# Reading a Binder Interface on an Hsp90 ATPase Activator Family Protein

The target is an activator of Hsp90 ATPase 1 family protein from Lentisphaera, and the binder is a 72-residue minibinder.

Target sequence: MQFEYISFISATNDKVWAYFEKAQLFSLFQVAPLQQFSFQEGKGFSLGTNDTPVLKAEFKLIKKYKVIHLSLNYSGIEGDAMIVKIIFYPLGEMSSLSIIIDDLKDDDSRLDVARNHWPGAISQLKTIIETGESLPWPQ

Starting design: MDLEDLKFLKLAIKILAERYGGDEKIKIIYEGNSPNGLLGRIRLKDKDTGKTSIYNIYKEGHNFNIIRIRKD

The site centers on a target strand running from Gln2 to Phe8. Beside it lie strand residues Ile87, Tyr89, Leu91, Met94, Ser96, Ser98 and Ile100, with Met1 and Asp102 in loops and Arg115, Ser123 and Lys126 on helices. Much of this surface is greasy, but Glu4 and Asp102 add negative charge.

The binder brings two main elements. Its helix 1 lays Phe8, Leu11, Ala12 and Ile15 against the target's Phe8. Its strand 4 pairs backbone to backbone with the target strand, through Phe64, Ile66 and Arg68.

Nothing here is measured: structures are computed, and each edit's effect is inferred from how a structure prediction model rates the interface. The parent is always the best design so far.

## The charged edge: Glu4, Asp102 and their neighbors

Step 1. What follows from methionine in place of Leu11, on helix 1, together with lysine in place of Arg68, near the end of strand 4?

Result: the pair is a poorer predicted binder, and the parent stays. In the parent, Leu11 packs against the target's Phe8 and Leu91, while Arg68 bonds with Gln2 and forms a salt bridge with Asp102. The variant has no dependable modelled placement, so its new contacts can't be read, nor can the two edits be separated.

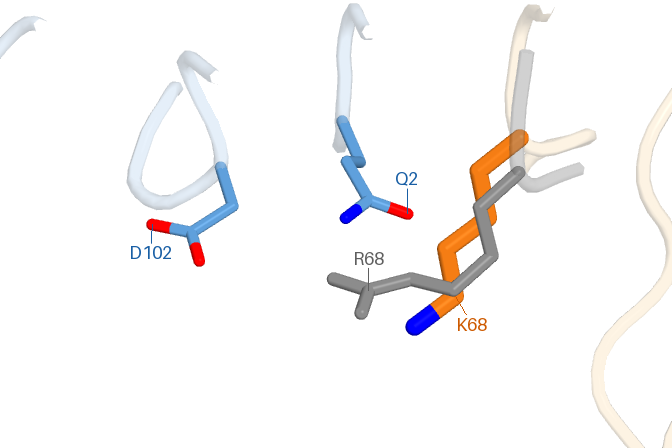
Lysine in place of Arg68, with the old side chain in gray, the new one in orange, and the target's Gln2 and Asp102 in blue. Only one of the repeated predictions is pictured each time, with dashes for its possible hydrogen bonds; a bond that most other predictions lack is treated as absent in the text.

Step 2. Two neighbors on helix 1 change together: methionine in place of Arg19 and phenylalanine in place of Tyr20. Does the helix still suit the target?

Result: this is a poorer predicted binder than the parent, which is kept. Arg19 had a salt bridge with the target's Glu4, a hydrogen bond to Ser98 and packing on Ile87 and Ile100; Tyr20 had a hydrogen bond to Gln2. The variant's pose is uncertain. A likely factor is lost polarity, since methionine has no charge and phenylalanine no hydroxyl.

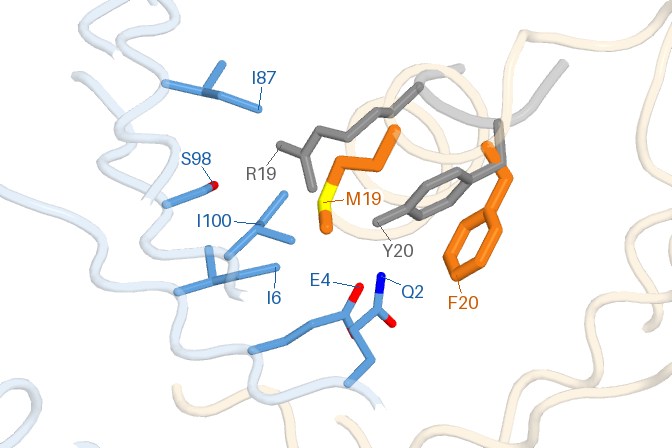
Methionine in place of Arg19 and phenylalanine in place of Tyr20, with the target's Gln2, Glu4, Ile6, Ile87, Ser98 and Ile100.

Step 3. What if strand 3 takes arginine in place of Glu60 while strand 4 takes histidine in place of Arg68?

Result: the parent survives again, as the double edit is a poorer predicted binder. Glu60 gave a hydrogen bond to the target's Tyr5, and Arg68 held Gln2 and Asp102. No trustworthy pose shows what replaces them, and the pair can't say which edit matters more.

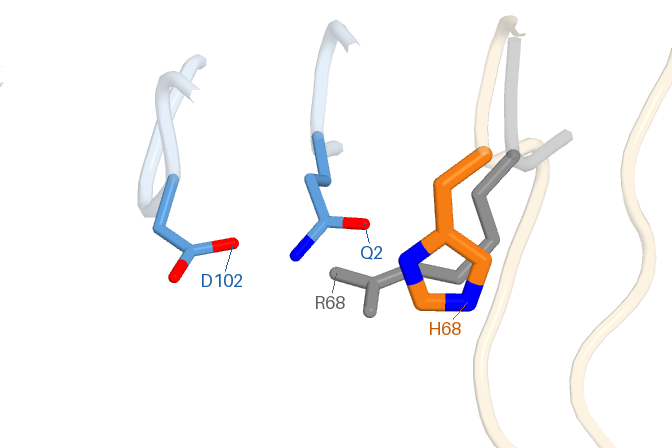
Histidine in place of Arg68, near the target's Gln2 and Asp102.

Step 4. Now Arg19 changes alone. What does glutamine in place of Arg19 do?

Result: the edit is a much better predicted binder and becomes the new parent. The salt bridge with the target's Glu4 and the packing on Ile87 and Ile100 give way to hydrogen bonds with Glu4 and Ser98. Elsewhere, the binder's Leu16 now packs on Ile6, Tyr20 packs on Met1, and Tyr55 bonds to Met1's backbone. Those added contacts may contribute, but the contact list alone doesn't explain so large a gain.

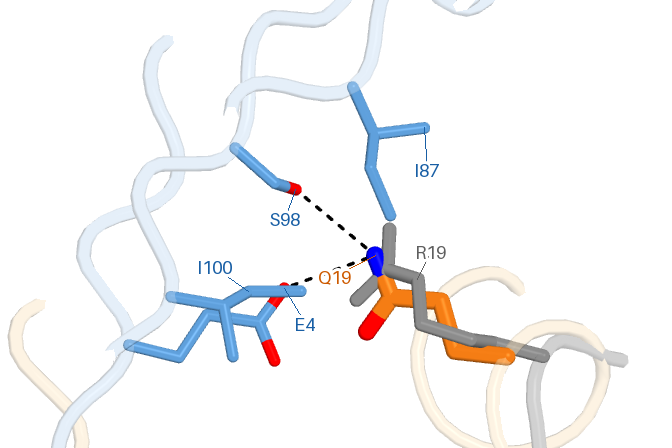
Glutamine in place of Arg19, with the target's Glu4, Ile87, Ser98 and Ile100.

## The target's Phe8 and the paired strands

Step 5. Asn63 opens the binding stretch of strand 4. Can aspartate in place of Asn63, nearly the same size, do its job?

Result: it is a much poorer predicted binder, so the parent stands. Asn63 forms hydrogen bonds with the target's Tyr5, Ser7 and Ser123 and packs on the first two. The aspartate version has no reliable pose. The added negative charge is the probable problem, as size hardly changes.

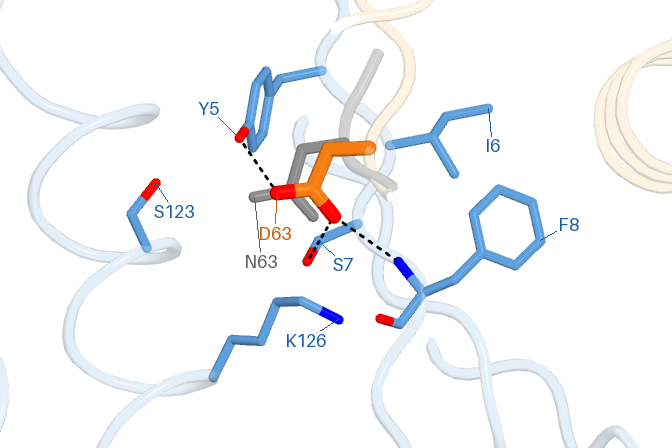
Aspartate in place of Asn63, with the target's Tyr5, Ile6, Ser7, Phe8, Ser123 and Lys126.

Step 6. How does the start of helix 1 fare with arginine in place of the binder's Phe8?

Result: much poorer as a predicted binder; the parent is unchanged. The binder's Phe8 packs on the target's own Phe8 and on Met94. Although the new pose is unclear, a charged side chain is probably a bad match for these two greasy neighbors.

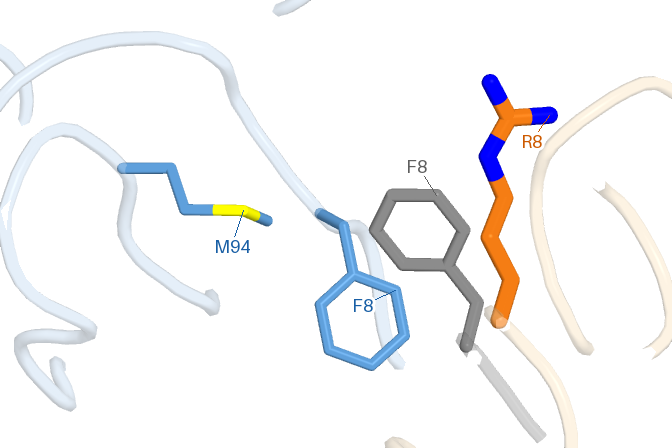
Arginine in place of the binder's Phe8, with the target's Phe8 and Met94.

Step 7. In the middle of strand 4, what does one carbon matter? The edit is valine in place of Ile66.

Result: the parent holds, because valine makes a much poorer predicted binder. Yet the local contacts look the same: the backbone hydrogen bonding with the target's Glu4 persists, as does packing on Glu4 and Ile6. The losses are distant, where Tyr20 and Tyr55 let go of Met1, while Ile15 gains packing on Ser96. The contacts at position 66 don't account for the drop.

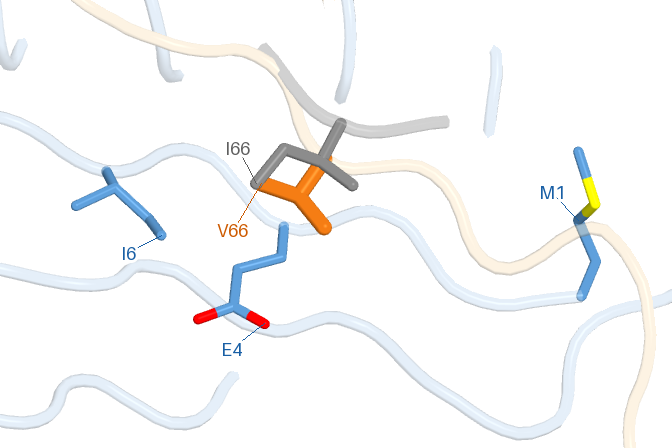
Valine in place of Ile66, with the target's Met1, Glu4 and Ile6.

Step 8. Next door on strand 4, is there room for a hydroxyl, with tyrosine in place of Phe64?

Result: the edit is a much poorer predicted binder, and the parent remains. Phe64 pairs through its backbone with the target's Ile6 and packs its ring on Phe8. No firm pose exists for tyrosine, but its extra bulk and polarity may sit badly against that ring.

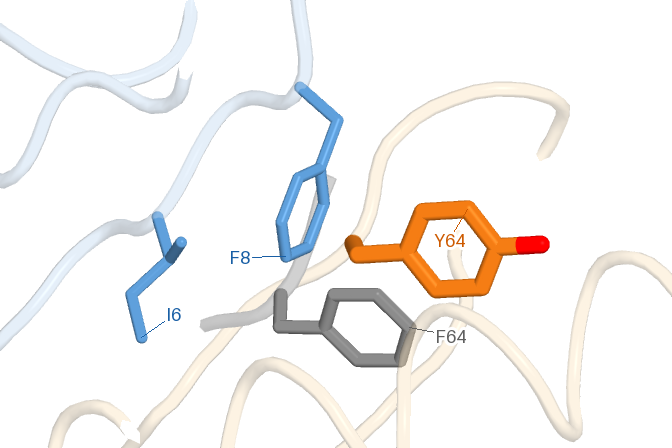
Tyrosine in place of Phe64, laid onto the earlier design's pose, with the target's Ile6 and Phe8.

## Helix 1 and the start of strand 4

Step 9. Ala12 is a small residue on the binding face of helix 1. What does isoleucine in place of Ala12 change?

Result: a better predicted binder, and the new parent. Ala12 touched only the target's Phe8; Ile12 packs on both Ile6 and Phe8. The binder's Phe8 gives up Met94 and Leu16 gives up Ile6, so the gain isn't free. The larger greasy side chain plausibly covers more of the greasy surface.

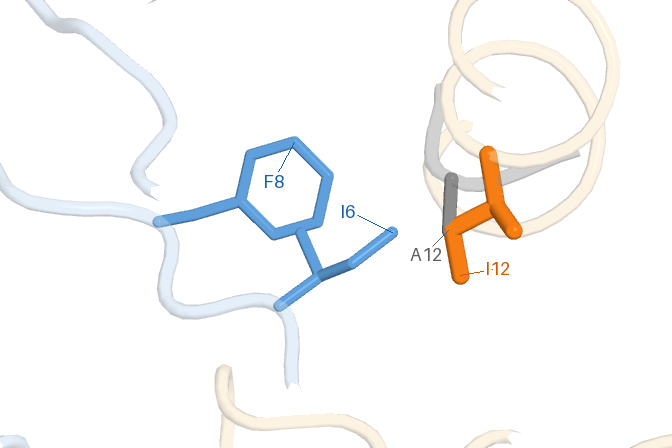
Isoleucine in place of Ala12, with the target's Ile6 and Phe8.

Step 10. On this parent, what happens with aspartate in place of His62, in the loop before strand 4, and aspartate in place of Asn63?

Result: the pair is a much poorer predicted binder, leaving the parent in place. His62 loses its backbone pairing with the target's Phe8, and Asp62 makes only slight contact with Lys126. Asp63 keeps Tyr5 and Ser7 but loses Ser123. Farther off, Glu18 drops its bond to Tyr89 and Gln19 its bond to Ser98, while Arg68 trades Asp106 for Asp102. Two added negative charges may be unwelcome, but this step can't divide the blame.

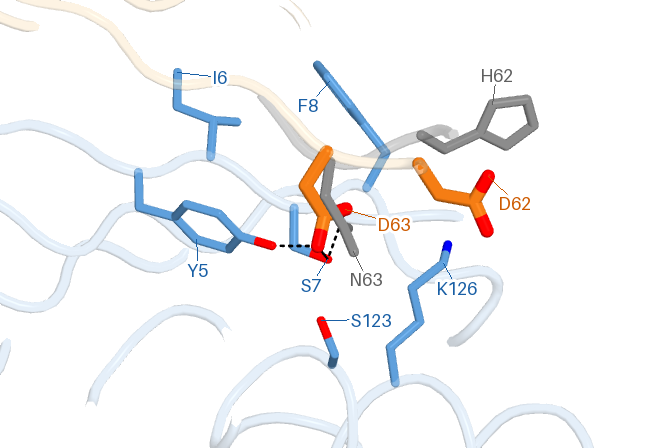
Aspartate in place of His62 and of Asn63, with the target's Tyr5, Ile6, Ser7, Phe8, Ser123 and Lys126.

Step 11. And with His62 left alone, what does aspartate in place of Asn63 do by itself?

Result: it too is a much poorer predicted binder, and the parent stays. So this edit is enough for a large loss, whatever His62 adds. Bonds to the target's Tyr5 and Ser7 survive; the one to Ser123 doesn't. Ile12 also leaves Ile6, and His62 loses its backbone pairing even though it is unedited. Again, the added charge is the likeliest reason.

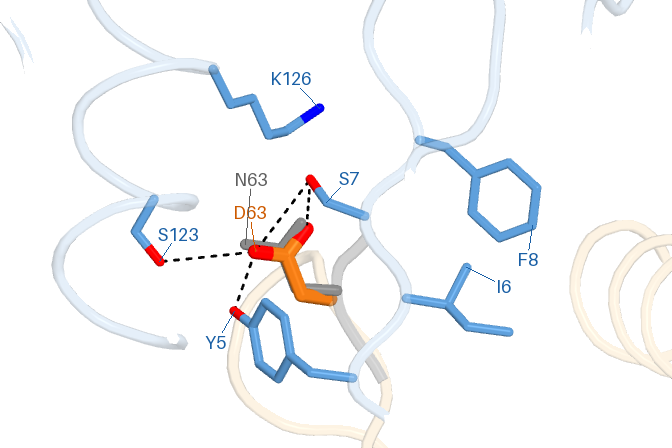
Aspartate in place of Asn63 alone, with the target's Tyr5, Ile6, Ser7, Phe8, Ser123 and Lys126.

Step 12. What if arginine returns in place of Gln19 while strand 4 takes isoleucine in place of Asn65?

Result: together they are a better predicted binder, and both carry forward in the new parent. Arg19 regains its salt bridge with the target's Glu4 but gives up Ser98 and Ile87. Ile65 packs on Phe3 as well as Tyr5, and Ile67 joins it on Phe3. Greasy cover over those rings may help, though the pair leaves the credit unsettled.

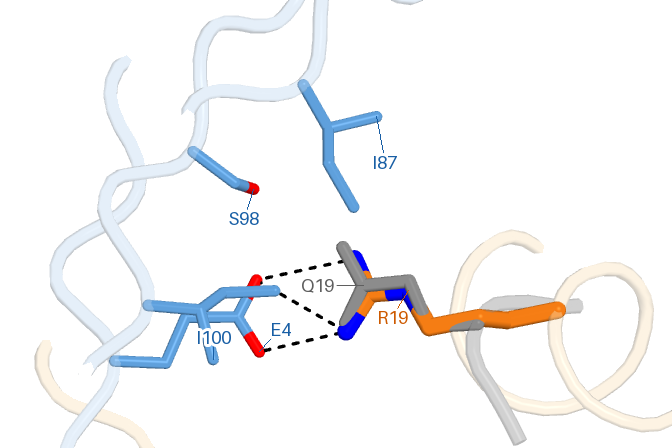
Arginine in place of Gln19, with the target's Glu4, Ile87, Ser98 and Ile100.

## From the target's Phe8 to Gln2

Step 13. Back at the start of helix 1, how does tyrosine in place of the binder's Phe8 compare?

Result: it is about as good a predicted binder, so the parent is retained. Either ring packs on the target's Phe8. Aromatic character seems to be what counts here, with the hydroxyl making little difference.

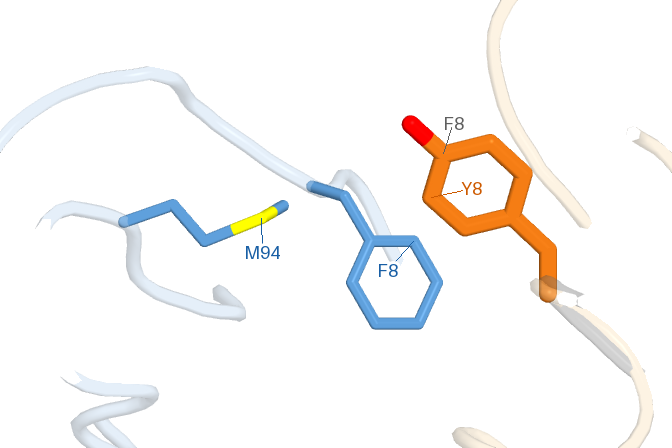
Tyrosine in place of the binder's Phe8, with the target's Phe8 and Met94.

Step 14. Does valine in place of Ile66 behave the same way on this newer parent?

Result: here it is an equal predicted binder, and the parent stays. Backbone pairing with the target's Glu4 and packing on Glu4 and Ile6 are unchanged. The same edit cost much in step 7, so its effect depends on the surrounding design; the contacts don't show why.

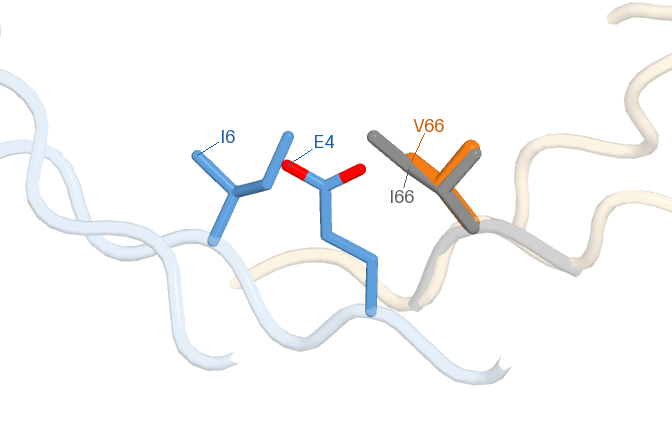
Valine in place of Ile66, with the target's Glu4 and Ile6.

Step 15. What does histidine in place of Arg68 do when nothing else changes?

Result: a poorer predicted binder, so the parent keeps its arginine. Backbone pairing with the target's Gln2 and packing on it both remain, but the salt bridge with Asp102 is gone. That lost charge pairing is the probable cause.

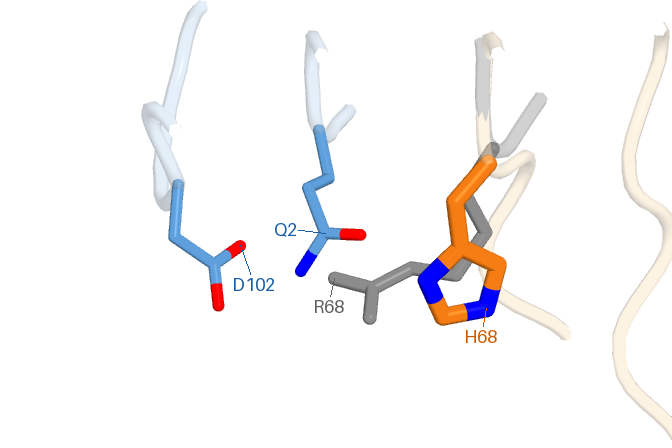
Histidine in place of Arg68, with the target's Gln2 and Asp102.

Step 16. Could position 66 carry a charge, with glutamate in place of Ile66?

Result: the parent prevails, for this is a much poorer predicted binder. The backbone pairing with the target's Glu4 holds, but packing on Ile6 disappears and two negative side chains now sit close together. Repulsion and lost greasy contact both plausibly hurt.

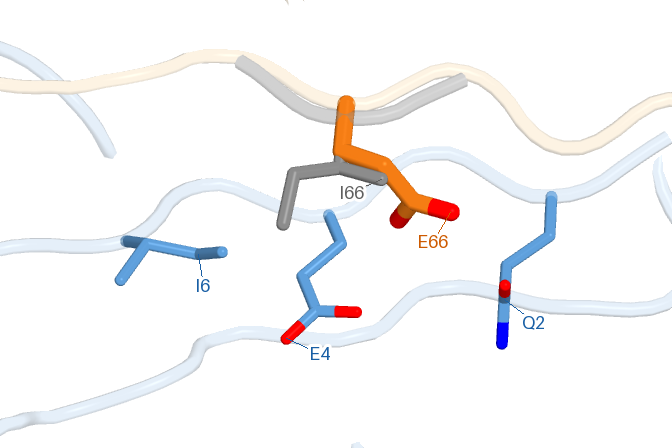
Glutamate in place of Ile66, with the target's Gln2, Glu4 and Ile6.

The overall best is the parent formed in step 12. With Arg19 restored, it differs from the start only by Ile12 and Ile65, and it is a much better predicted binder.

Final design: MDLEDLKFLKLIIKILAERYGGDEKIKIIYEGNSPNGLLGRIRLKDKDTGKTSIYNIYKEGHNFIIIRIRKD

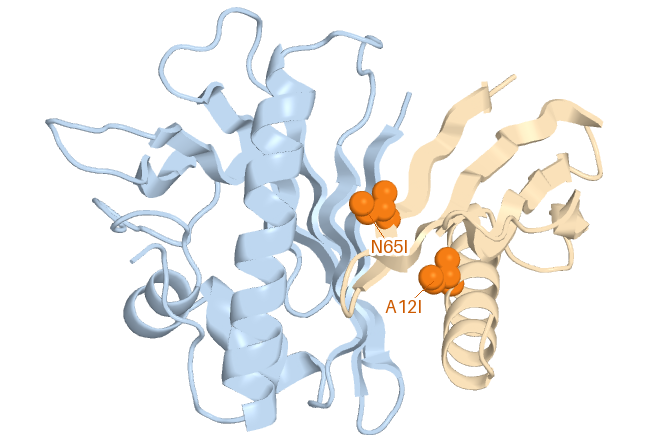
The whole final complex, with the target in pale blue, the binder in pale orange, and the side chains that differ from the start as orange spheres.

## What this target wants from a binder

The predictions favor greasy cover over the target's Phe8 and Ile6. Binder position 8 wants an aromatic ring, phenylalanine or tyrosine, and not arginine. Position 12 gains from isoleucine over alanine, and position 64 prefers phenylalanine to tyrosine. Position 66 suits isoleucine, sometimes valine, but not glutamate beside the target's Glu4.

Position 63 wants asparagine, since aspartate does badly on both parents where it is tried alone. Position 68 wants arginine to meet Asp102: histidine alone is poorer, while lysine is tried only within a pair.

Other lessons stay open. Isoleucine at position 65 looks promising over Phe3 and Tyr5, but it arrives together with Arg19. Position 19 accepts glutamine or arginine, each able to reach Glu4, and which is better appears to depend on the rest of the design. Leu11, Tyr20, Glu60 and His62 change only alongside other residues, so their own worth is unknown.

Above all, the predictions advise against adding negative charge along strand 4, and against putting charge where the target offers only greasy side chains.